# Nanobody mutations against a Synergistota 1-acyl-sn-glycerol-3-phosphate acyltransferase

Target sequence: MNLFNRVFYFFVKWFFFIALKVYNRLSITWTEDLPSRNVIVAANHTSNLDPVIMGAVFPRRLRYLAKEELFRPFLFGSAIRALGSIPVKRSDNQSAASALRTFLKLLESGENVLIFPEGGRSTDGRMQPLEGGVALIALKAGAPIVPAFITGAFEAMPPGRRWVKPGKLSITFGEAINTADYGKFGGEARGRLLNDLSDIFASFESGARRG

Starting nanobody (VHH), numbered sequentially along the chain: QVQLVESGGGLVQAGGSLRLSCAASGRALYLMNMGWFRQAPGKEREIVGAIRLVRGNTYYADSVRGRVTISRDYAQNTVYLQMNSLKPEDTAVYYCAAHYRAGSRFYTSPSAYKYWGQGTQVTVSS

Modelled complex:
């Protein structure tokens, strides 16, 4: 990344971080230190605001897939591209297999990736069942998964809204899940990893409701 | 910074009961899993049981199964170890321990637990 793109990245990141801190009173919780290697961040998804929150907060550049339409406004499109967003064409049906290959290539190249393992945004603001792709990617790449849970984003910018409301946002990062703990690559390892990931997201959601 | 504080230890006659408490403080406590360990003089630390704070499911070591119950109080972020039918062999320092590792399995090795309390002495007289 050249000097202009690095300066632009840090400016965009800092701008969104300050905006979220001031306007949305963003609260960030880290339970443990991040692994030194590149990671998969797996987060719940309830709002178009979620990748912006993650891009502003995570201390490394995150690569994630976003709809081509989001890149059409010059300033916004430039900002999300700087944060690491990769456009996907509407007519180019990004199949599950194509998305998997893209994430595997990014991880192999040393990039950090952001995956929303629910497969899409929640329509009611509640966590949906996880899809198995995240477990497959993590085990094939040998990459740790950092689980993350965002609260308040659905209320601040629900589907169909273009403006962010002032409201409390929080994000909690859990301990990274090491794929080495799951043994040989295969269906049993994928199933155990997916179950463990589902359990931690259930714990996040239960904790958020009680608090 | 997670901090764990045990209380409730003491002297009790064989056949008696005792309830230990572990008060937890720190960040994202709803992600934390807790265990109770004990160490008798001259022996290694061994697990007594464990609990997932959010889900509430529990594990008990075979040596104490049927005699102990682990429970939680979410309002006070406290975990309890109720011990019944105490035997002189139960005499030990009891430790509260915690970790944030994901998964449905219970970890029984002390090395899997990152955070530890100071310990509380339980003495069971014959």
């Amino acid at each position: 990344m050249n000097l202009f793109n690095r300066v632009f990245y840090f400016f965009v990141k800092w701008f969104f971080f300050i905006a979220l801190k001031v306007y949305n009173r963003l609260s960030i919780t880290w339970t443990e230190d991040l692994p030194s290697r590149n990671v998969i961040v797996a987060a719940n998804h309830t709002s178009n605001l979620d990748p912006v929150i993650m891009g502003a907060v995570f201390p490394r550049r995150l690569r994630y897939l976003a709809k081509e339409e989001l890149f059409r406004p010059f300033l916004f499109g430039s900002a999300i591209r700087a944060l690491g967003s990769i456009p996907v064409k509407r007519s180019d049906n990004q199949s599950a297999a194509s998305a998997l290959r893209t994430f595997l290539k990014l991880l192999e190249s040393g990039e950090n990736v952001l995956i929303f393992p629910e497969g899409g945004r929640s329509t009611d603001g509640r966590m949906q069942p996880l899809e198995g792709g995240v477990a497959l990617i993590a085990l094939k790449a040998g990459a740790p998964i950092v689980p993350a849970f965002i609260t308040g984003a659905f209320e601040a910018m629900p589907p169909g809204r273009r403006w962010v409301k002032p409201g409390k946002l929080s994000i909690t990062f859990g301990e990274a899940i090491n794929t080495a703990d799951y043994g040989k690559f295969g269906g049993e390892a994928r199933g155990r990893l997916l179950n463990d990931l589902s359990d931690i997201f259930a714990s996040f959601e239960s904790g958020a409701r009680r608090g | 910074q997670v901090q764990l504080v045990e209380s409730g230890g003491g002297l009790v006659q064989a056949g008696g009961s005792l309830r230990l408490s572990c008060a937890a403080s720190g960040r994202a406590l709803y992600l934390m899993n807790m265990g109770w360990f004990r160490q008798a003089p001259g022996k290694e630390r061994e697990i007594v049981g464990a609990i997932r704070l959010v889900r509430g499911n529990t594990y008990y070591a075979d040596s104490v199964r049927g005699r102990v119950t682990i429970s939680r109080d979410y309002a006070q972020n406290t975990v309890y170890l109720q011990m019944n039918s105490l035997k002189p062999e139960d005499t030990a320092v009891y430790y509260c321990a915690a970790h944030y590792r994901a998964g449905s399995r219970f970890y029984t090795s002390p090395s899997a637990y990152k955070y530890w309390g100071q310990g509380t002495q339980v003495t069971v007289s014959s």

Every structure and every effect on binding described here was predicted by computation, not measured.

## CDR2 and CDR3

The R55M/Y100W variant led to a large loss of predicted affinity. In the starting design, Arg55 in CDR2 formed a salt bridge with the target's Asp199, and Tyr100 in CDR3 rested on the target's Thr31. Methionine removed the charge and tryptophan added bulk, but the variant could not be placed reliably on the target, and neither mutation could be blamed alone. The starting design remained the template, the design on which further mutations were made.

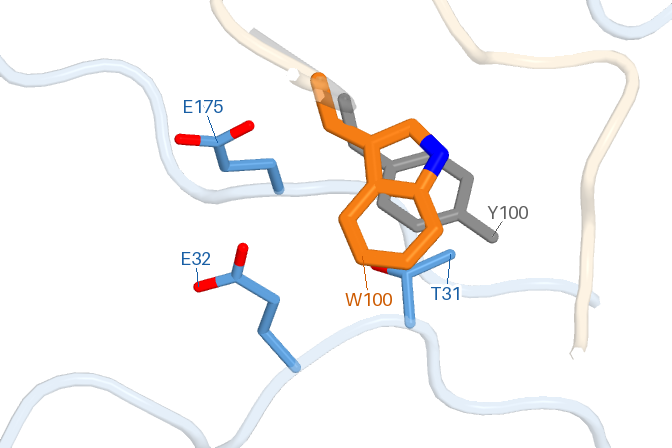
Y100W is shown near target residues Thr31, Glu32 and Glu175, with the old side chain in gray, the new one in orange and the target's residues in blue. Only one of the repeated predictions is pictured each time, with dashes for its possible hydrogen bonds; only those that persist from model to model count as bonds in the text.

When V54Y/R105K was introduced, the prediction was tighter binding. Val54 in CDR2 had touched only Ser203 on a target helix, whereas tyrosine spread across Ala202, Ser203 and Ser206. Position 105 in CDR3 made no lasting contact as arginine or lysine, and the binder's Tyr30 lost a hydrogen bond to the target's Thr172. The ring's wider coverage of small helix residues was the likelier source of the gain, although the two mutations were not separated. This variant became the template.

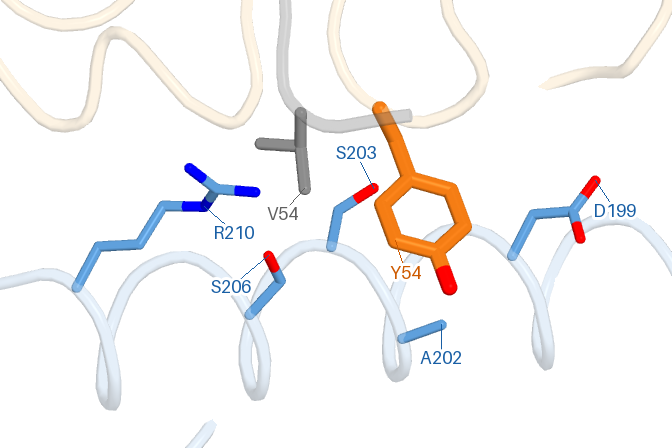
V54Y is shown with target residues Asp199, Ala202, Ser203, Ser206 and Arg210.

For Y107S, predicted affinity was lower than the template's. Tyr107 in CDR3 had only grazed the target's Asp181, and serine made no stable contact. Elsewhere, the binder's Ala102 came away from target Ile177 and Ile200, and its Tyr54 from target Ala202, although its Arg101 gained a salt bridge to target Asp199. These scattered changes suggested that the ring helped hold CDR3 in shape. Tyr107 was kept.

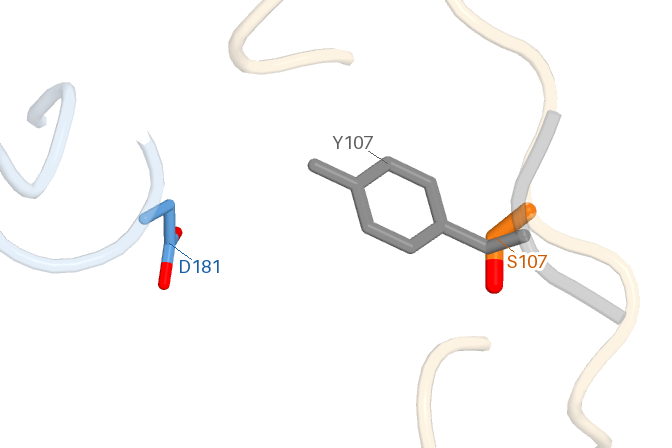
Y107S is shown with the target's Asp181.

## The target's strand, loops and helix

Modelled binding after R27F was much weaker. Arg27 in CDR1 had lain against Thr29 on a target strand and hydrogen-bonded to the backbone of the neighbouring Trp30. A phenylalanine side chain cannot donate such a bond, and its rigid ring may have fitted poorly, but there was no dependable model of the complex to check. The mutation was dropped.

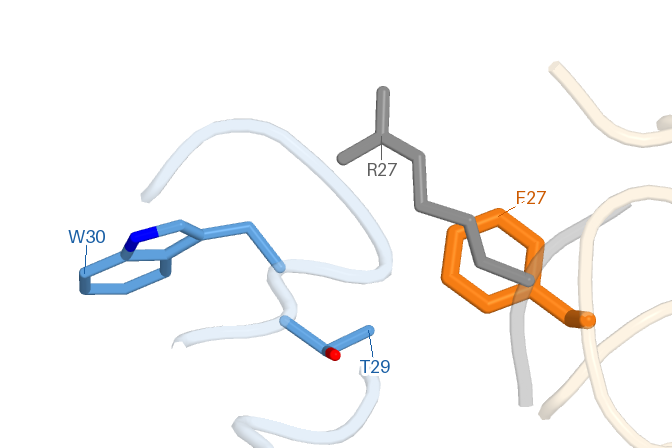
R27F is shown with target residues Thr29 and Trp30.

Modelling suggested that the binder lost affinity with R101K/S104D, both in CDR3. Lysine preserved Arg101's salt bridge to the target's Glu175, but the backbone hydrogen bond to that residue disappeared. Ser104 had made a backbone hydrogen bond to the target's Asp196, whereas aspartate put a negative charge near the target's Asp199. Repulsion from this acidic stretch plausibly contributed, as did the lost bonds. Neither mutation was carried forward.

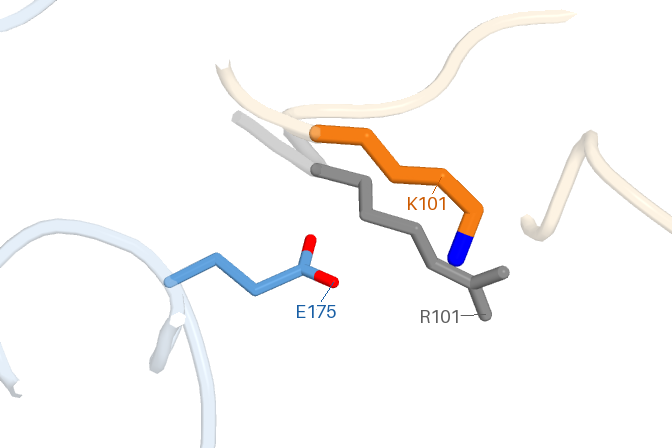
R101K is shown with the target's Glu175.

The Y100H variant brought a steep fall in predicted affinity. The binder's Tyr100 had covered Thr31 and Glu32 in a target loop, and with histidine no convincing binding arrangement emerged. The smaller, more polar ring probably could not supply the same packing. The template kept its tyrosine.

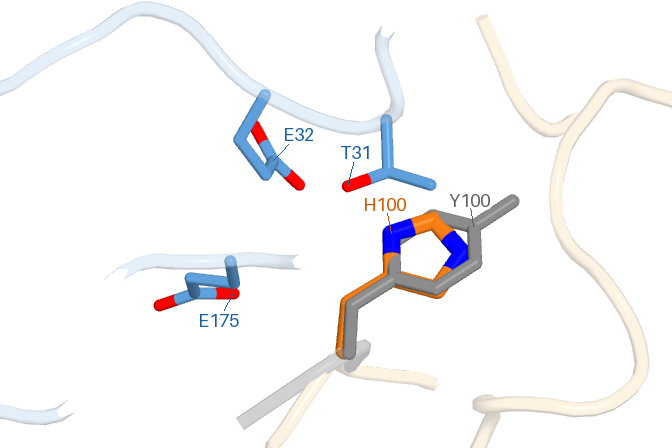
Y100H is overlaid on the template's pose, with target residues Thr31, Glu32 and Glu175.

Introducing Y54V/S104R gave much looser predicted binding. The mutations removed the binder's ring from target Ala202, Ser203 and Ser206 and put a long side chain where its Ser104 had bonded to target Asp196. Arginine might have seemed a good match for that acidic surface, but the complex was too uncertain to reveal new contacts or divide the blame. The template was unchanged.

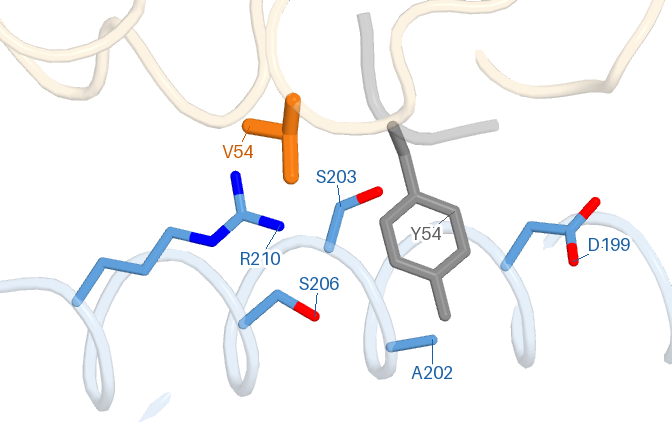
Y54V is shown with target residues Asp199, Ala202, Ser203, Ser206 and Arg210.

With S104N alone, computed affinity was far below the template's. The binder no longer docked reliably, so the fate of Ser104's backbone hydrogen bond to the target's Asp196 was unknown. Asparagine is polar and only modestly larger, which suggested that this part of CDR3 depended on serine's small size or the loop shape it allowed. Serine stayed.

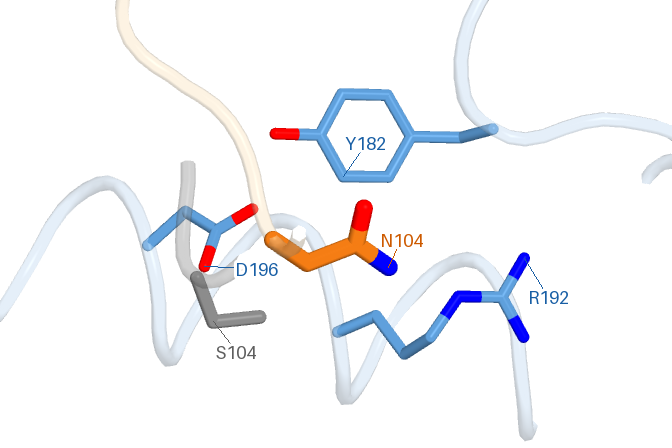
S104N is shown with target residues Tyr182, Arg192 and Asp196.

## CDR1 and CDR2

Binding after Y30F/Y54V was predicted to be far weaker. Tyr30 in CDR1 had sat on target Ser203, Phe204 and Gly207, beside the patch covered by the binder's Tyr54. The variant removed a hydroxyl from one position and a whole ring from the other, possibly loosening two adjacent holds on the helix. It yielded no trustworthy complex and was set aside.

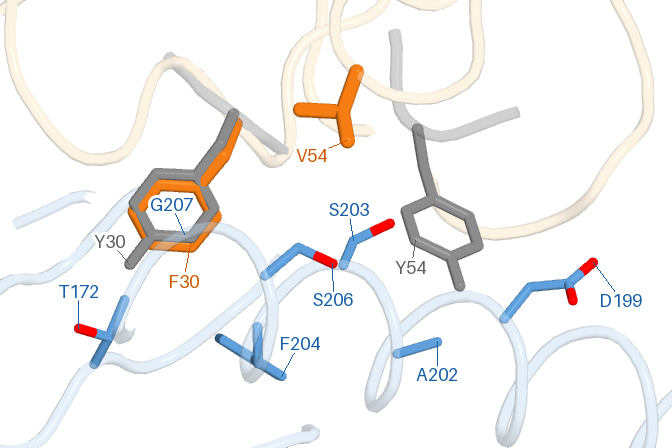
Y30F/Y54V is shown with target residues Thr172, Asp199, Ala202, Ser203, Phe204, Ser206 and Gly207.

Modelling indicated that Y30F by itself cost the binder affinity. Phenylalanine still covered target Ser203, Phe204 and Gly207, but the binder's Arg27 lost its hydrogen bond to the backbone of target Trp30. The hydroxyl may therefore have helped position CDR1. The loss was milder than with Y30F/Y54V, supporting a contribution from the binder's Tyr54. Both tyrosines were retained.

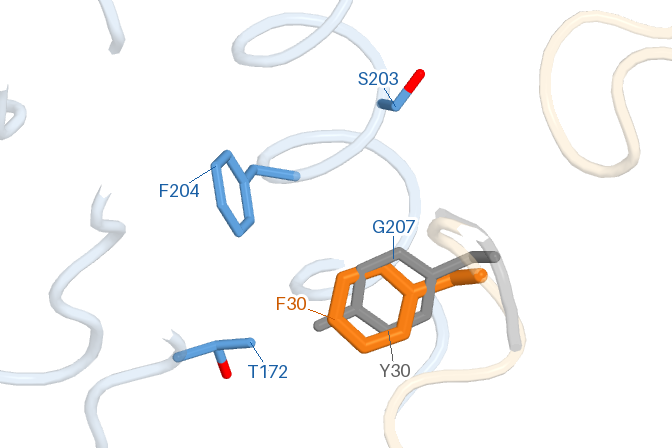
Y30F is shown with target residues Thr172, Ser203, Phe204 and Gly207.

The R27S variant produced a loss of predicted affinity. Serine hardly reached the target's Thr29 and lacked arginine's hydrogen bond to the target's Trp30 backbone. Together with R27F, this suggested that the strand was best met by a long, flexible, polar side chain. Arg27 stayed in the template.

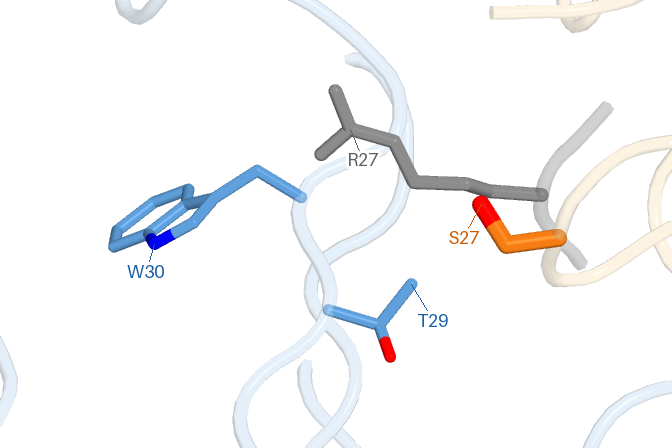
R27S is shown with target residues Thr29 and Trp30.

## Around the target's Asp199

Once R55N was introduced, predicted binding became much tighter. The binder's Arg55 had formed a salt bridge with target Asp199, which asparagine only brushed. However, the binder's Tyr54 gained a hydrogen bond to that aspartate, and its framework residue Tyr74 gained packing and a hydrogen bond with target Ser206. In exchange, the binder's Arg27 lost its bond to target Trp30, and its Ala102 left target Ile177 and Ile200.

The shorter side chain may have let its neighbours settle more closely along the helix. Because the Arg55 salt bridge proved dispensable, Y100W also became the stronger suspect in R55M/Y100W, although methionine was never tested alone. The R55N variant became the template.

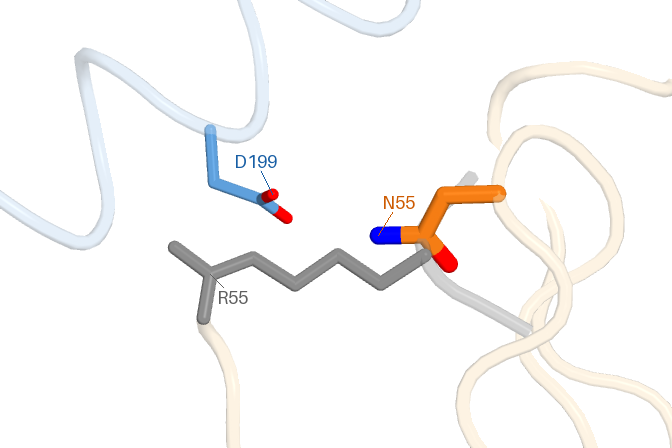
R55N is shown with the target's Asp199.

Against this new template, Y54H/R101I had lower predicted affinity. Histidine still touched target Ala202 and Ser203, but lacked tyrosine's contacts with Asp199 and Ser206. The binder's Arg101, which now faced the helix, had made a salt bridge to target Asp199 and a hydrogen bond to Ser203 while lying against Ile200; isoleucine kept only the Ile200 contact. A new hydrogen bond from the binder's Asn55 to target Asp199 apparently did not compensate. Both mutations were discarded.

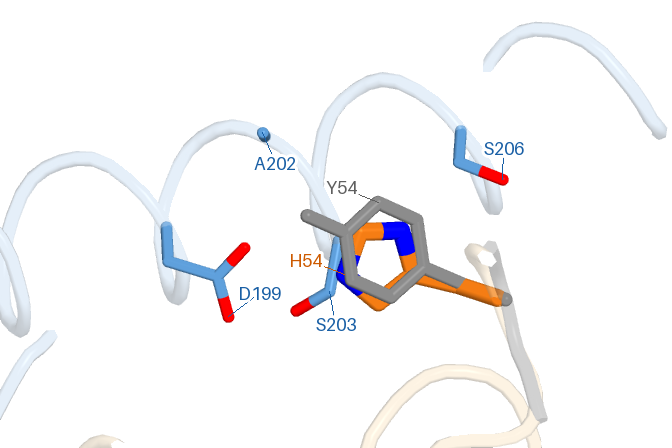
Y54H is shown with target residues Asp199, Ala202, Ser203 and Ser206.

Computed binding after R52Y/S104Y was much weaker. Arg52 in CDR2 had formed a salt bridge with target Asp199, while tyrosine there found no steady partner. The binder's Tyr104 kept the backbone hydrogen bond to target Asp196 but replaced serine's other hydrogen bond with packing. The binder's Tyr54 also lost its hold on target Asp199, and its Arg101 lost the bond to target Ser203, although its Tyr107 gained one to target Asp181. The pair seemed to disrupt the polar network along the helix, and the template stood.

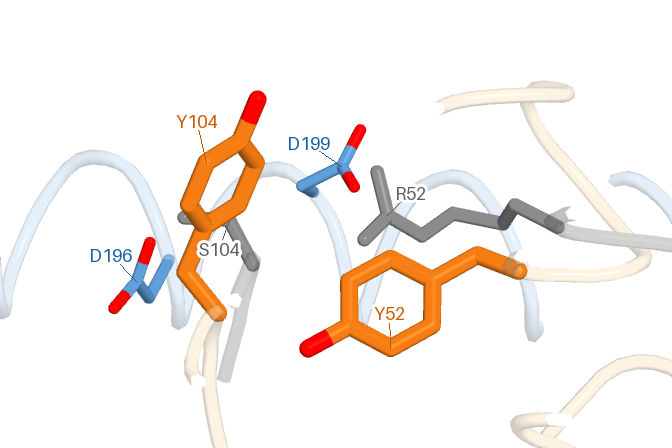
R52Y/S104Y is shown with target residues Asp196 and Asp199.

## Around the target's Thr31 and Phe204

According to the modelling, the binder lost affinity upon Y100F. Phenylalanine stayed on target Thr31 but no longer touched Glu32. The binder's Arg101 lost its contacts with target Asp199 and Ile200, and its Tyr74 stopped packing against target Ser206. New packing by the binder's Leu31 on target Ser203, and its Ala102 on target Ile177 and Ile200, was evidently not enough. Taken with Y100H, this suggested that both tyrosine's ring and its hydroxyl mattered. Tyr100 was kept.

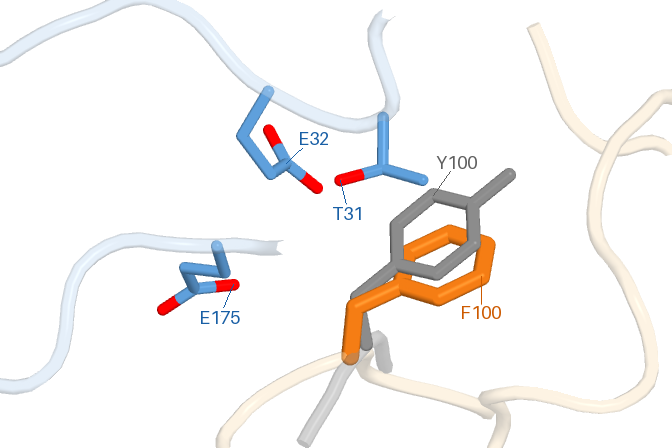
Y100F is shown with target residues Thr31, Glu32 and Glu175.

The Y30W/Y115R variant resulted in a large drop in predicted affinity. The binder's Tyr30 had fitted against target Ser203, Phe204 and Gly207, while Tyr115 in CDR3 had only skimmed target Thr31 and Glu32. Tryptophan may have been too bulky, or arginine may have disturbed CDR3, but without a reliable complex the contacts could not settle the matter. The variant was not adopted.

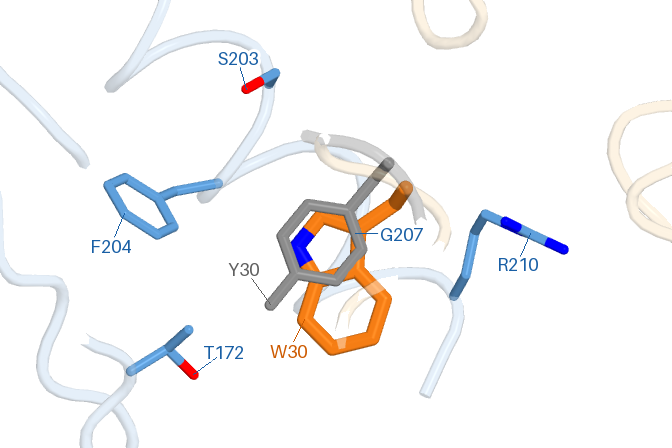
Y30W is shown with target residues Thr172, Ser203, Phe204, Gly207 and Arg210.

With L31N introduced, binding was expected to be far looser. Leu31 in CDR1 had made a hydrophobic contact with the target's Phe204, and the variant found no well-defined position on the target. Burying a polar amide against that ring would probably have been costly. Leucine was retained.

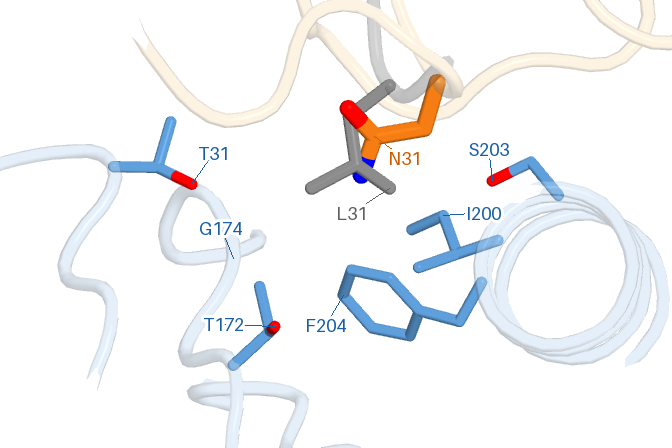
L31N is shown with target residues Thr31, Thr172, Gly174, Ile200, Ser203 and Phe204.

## The whole interface

The best design overall carried V54Y/R55N/R105K. Its interface was modelled with confidence, and its predicted binding was much stronger than that of the starting nanobody.

Final sequence: QVQLVESGGGLVQAGGSLRLSCAASGRALYLMNMGWFRQAPGKEREIVGAIRLYNGNTYYADSVRGRVTISRDYAQNTVYLQMNSLKPEDTAVYYCAAHYRAGSKFYTSPSAYKYWGQGTQVTVSS

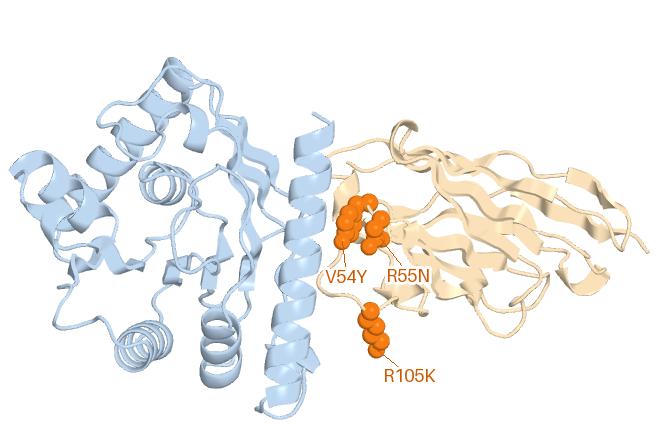
The final complex is shown with the target in pale blue, the binder in pale orange and the side chains changed by V54Y/R55N/R105K as orange spheres.

The predictions favored a binder that covered the target helix from Asp196 to Arg210. On the helix's uncharged middle, they favored tyrosines at binder positions 30 and 54 and a hydrophobic leucine at 31, with the unmutated Tyr74 alongside. At its acidic end, they favored the binder's Arg52 and Arg101 as partners for target Asp199, a small serine at 104, and neutral asparagine over another arginine at 55. The evidence for Arg52 and Arg101 came only from contacts and paired mutations.

On the target's Thr29 to Glu32 segment, the predictions favored a long arginine at binder position 27 and tyrosine at 100, while the binder's unmutated Lys114 supplied a salt bridge. They also favored keeping the binder's Tyr107 despite its slight contact. The binder changes to avoid were removing the hydroxyl at 30 or 100, making 31 polar, shrinking the ring at 54 or 100, putting a short or aromatic side chain at 27, and placing a larger or charged one at 104.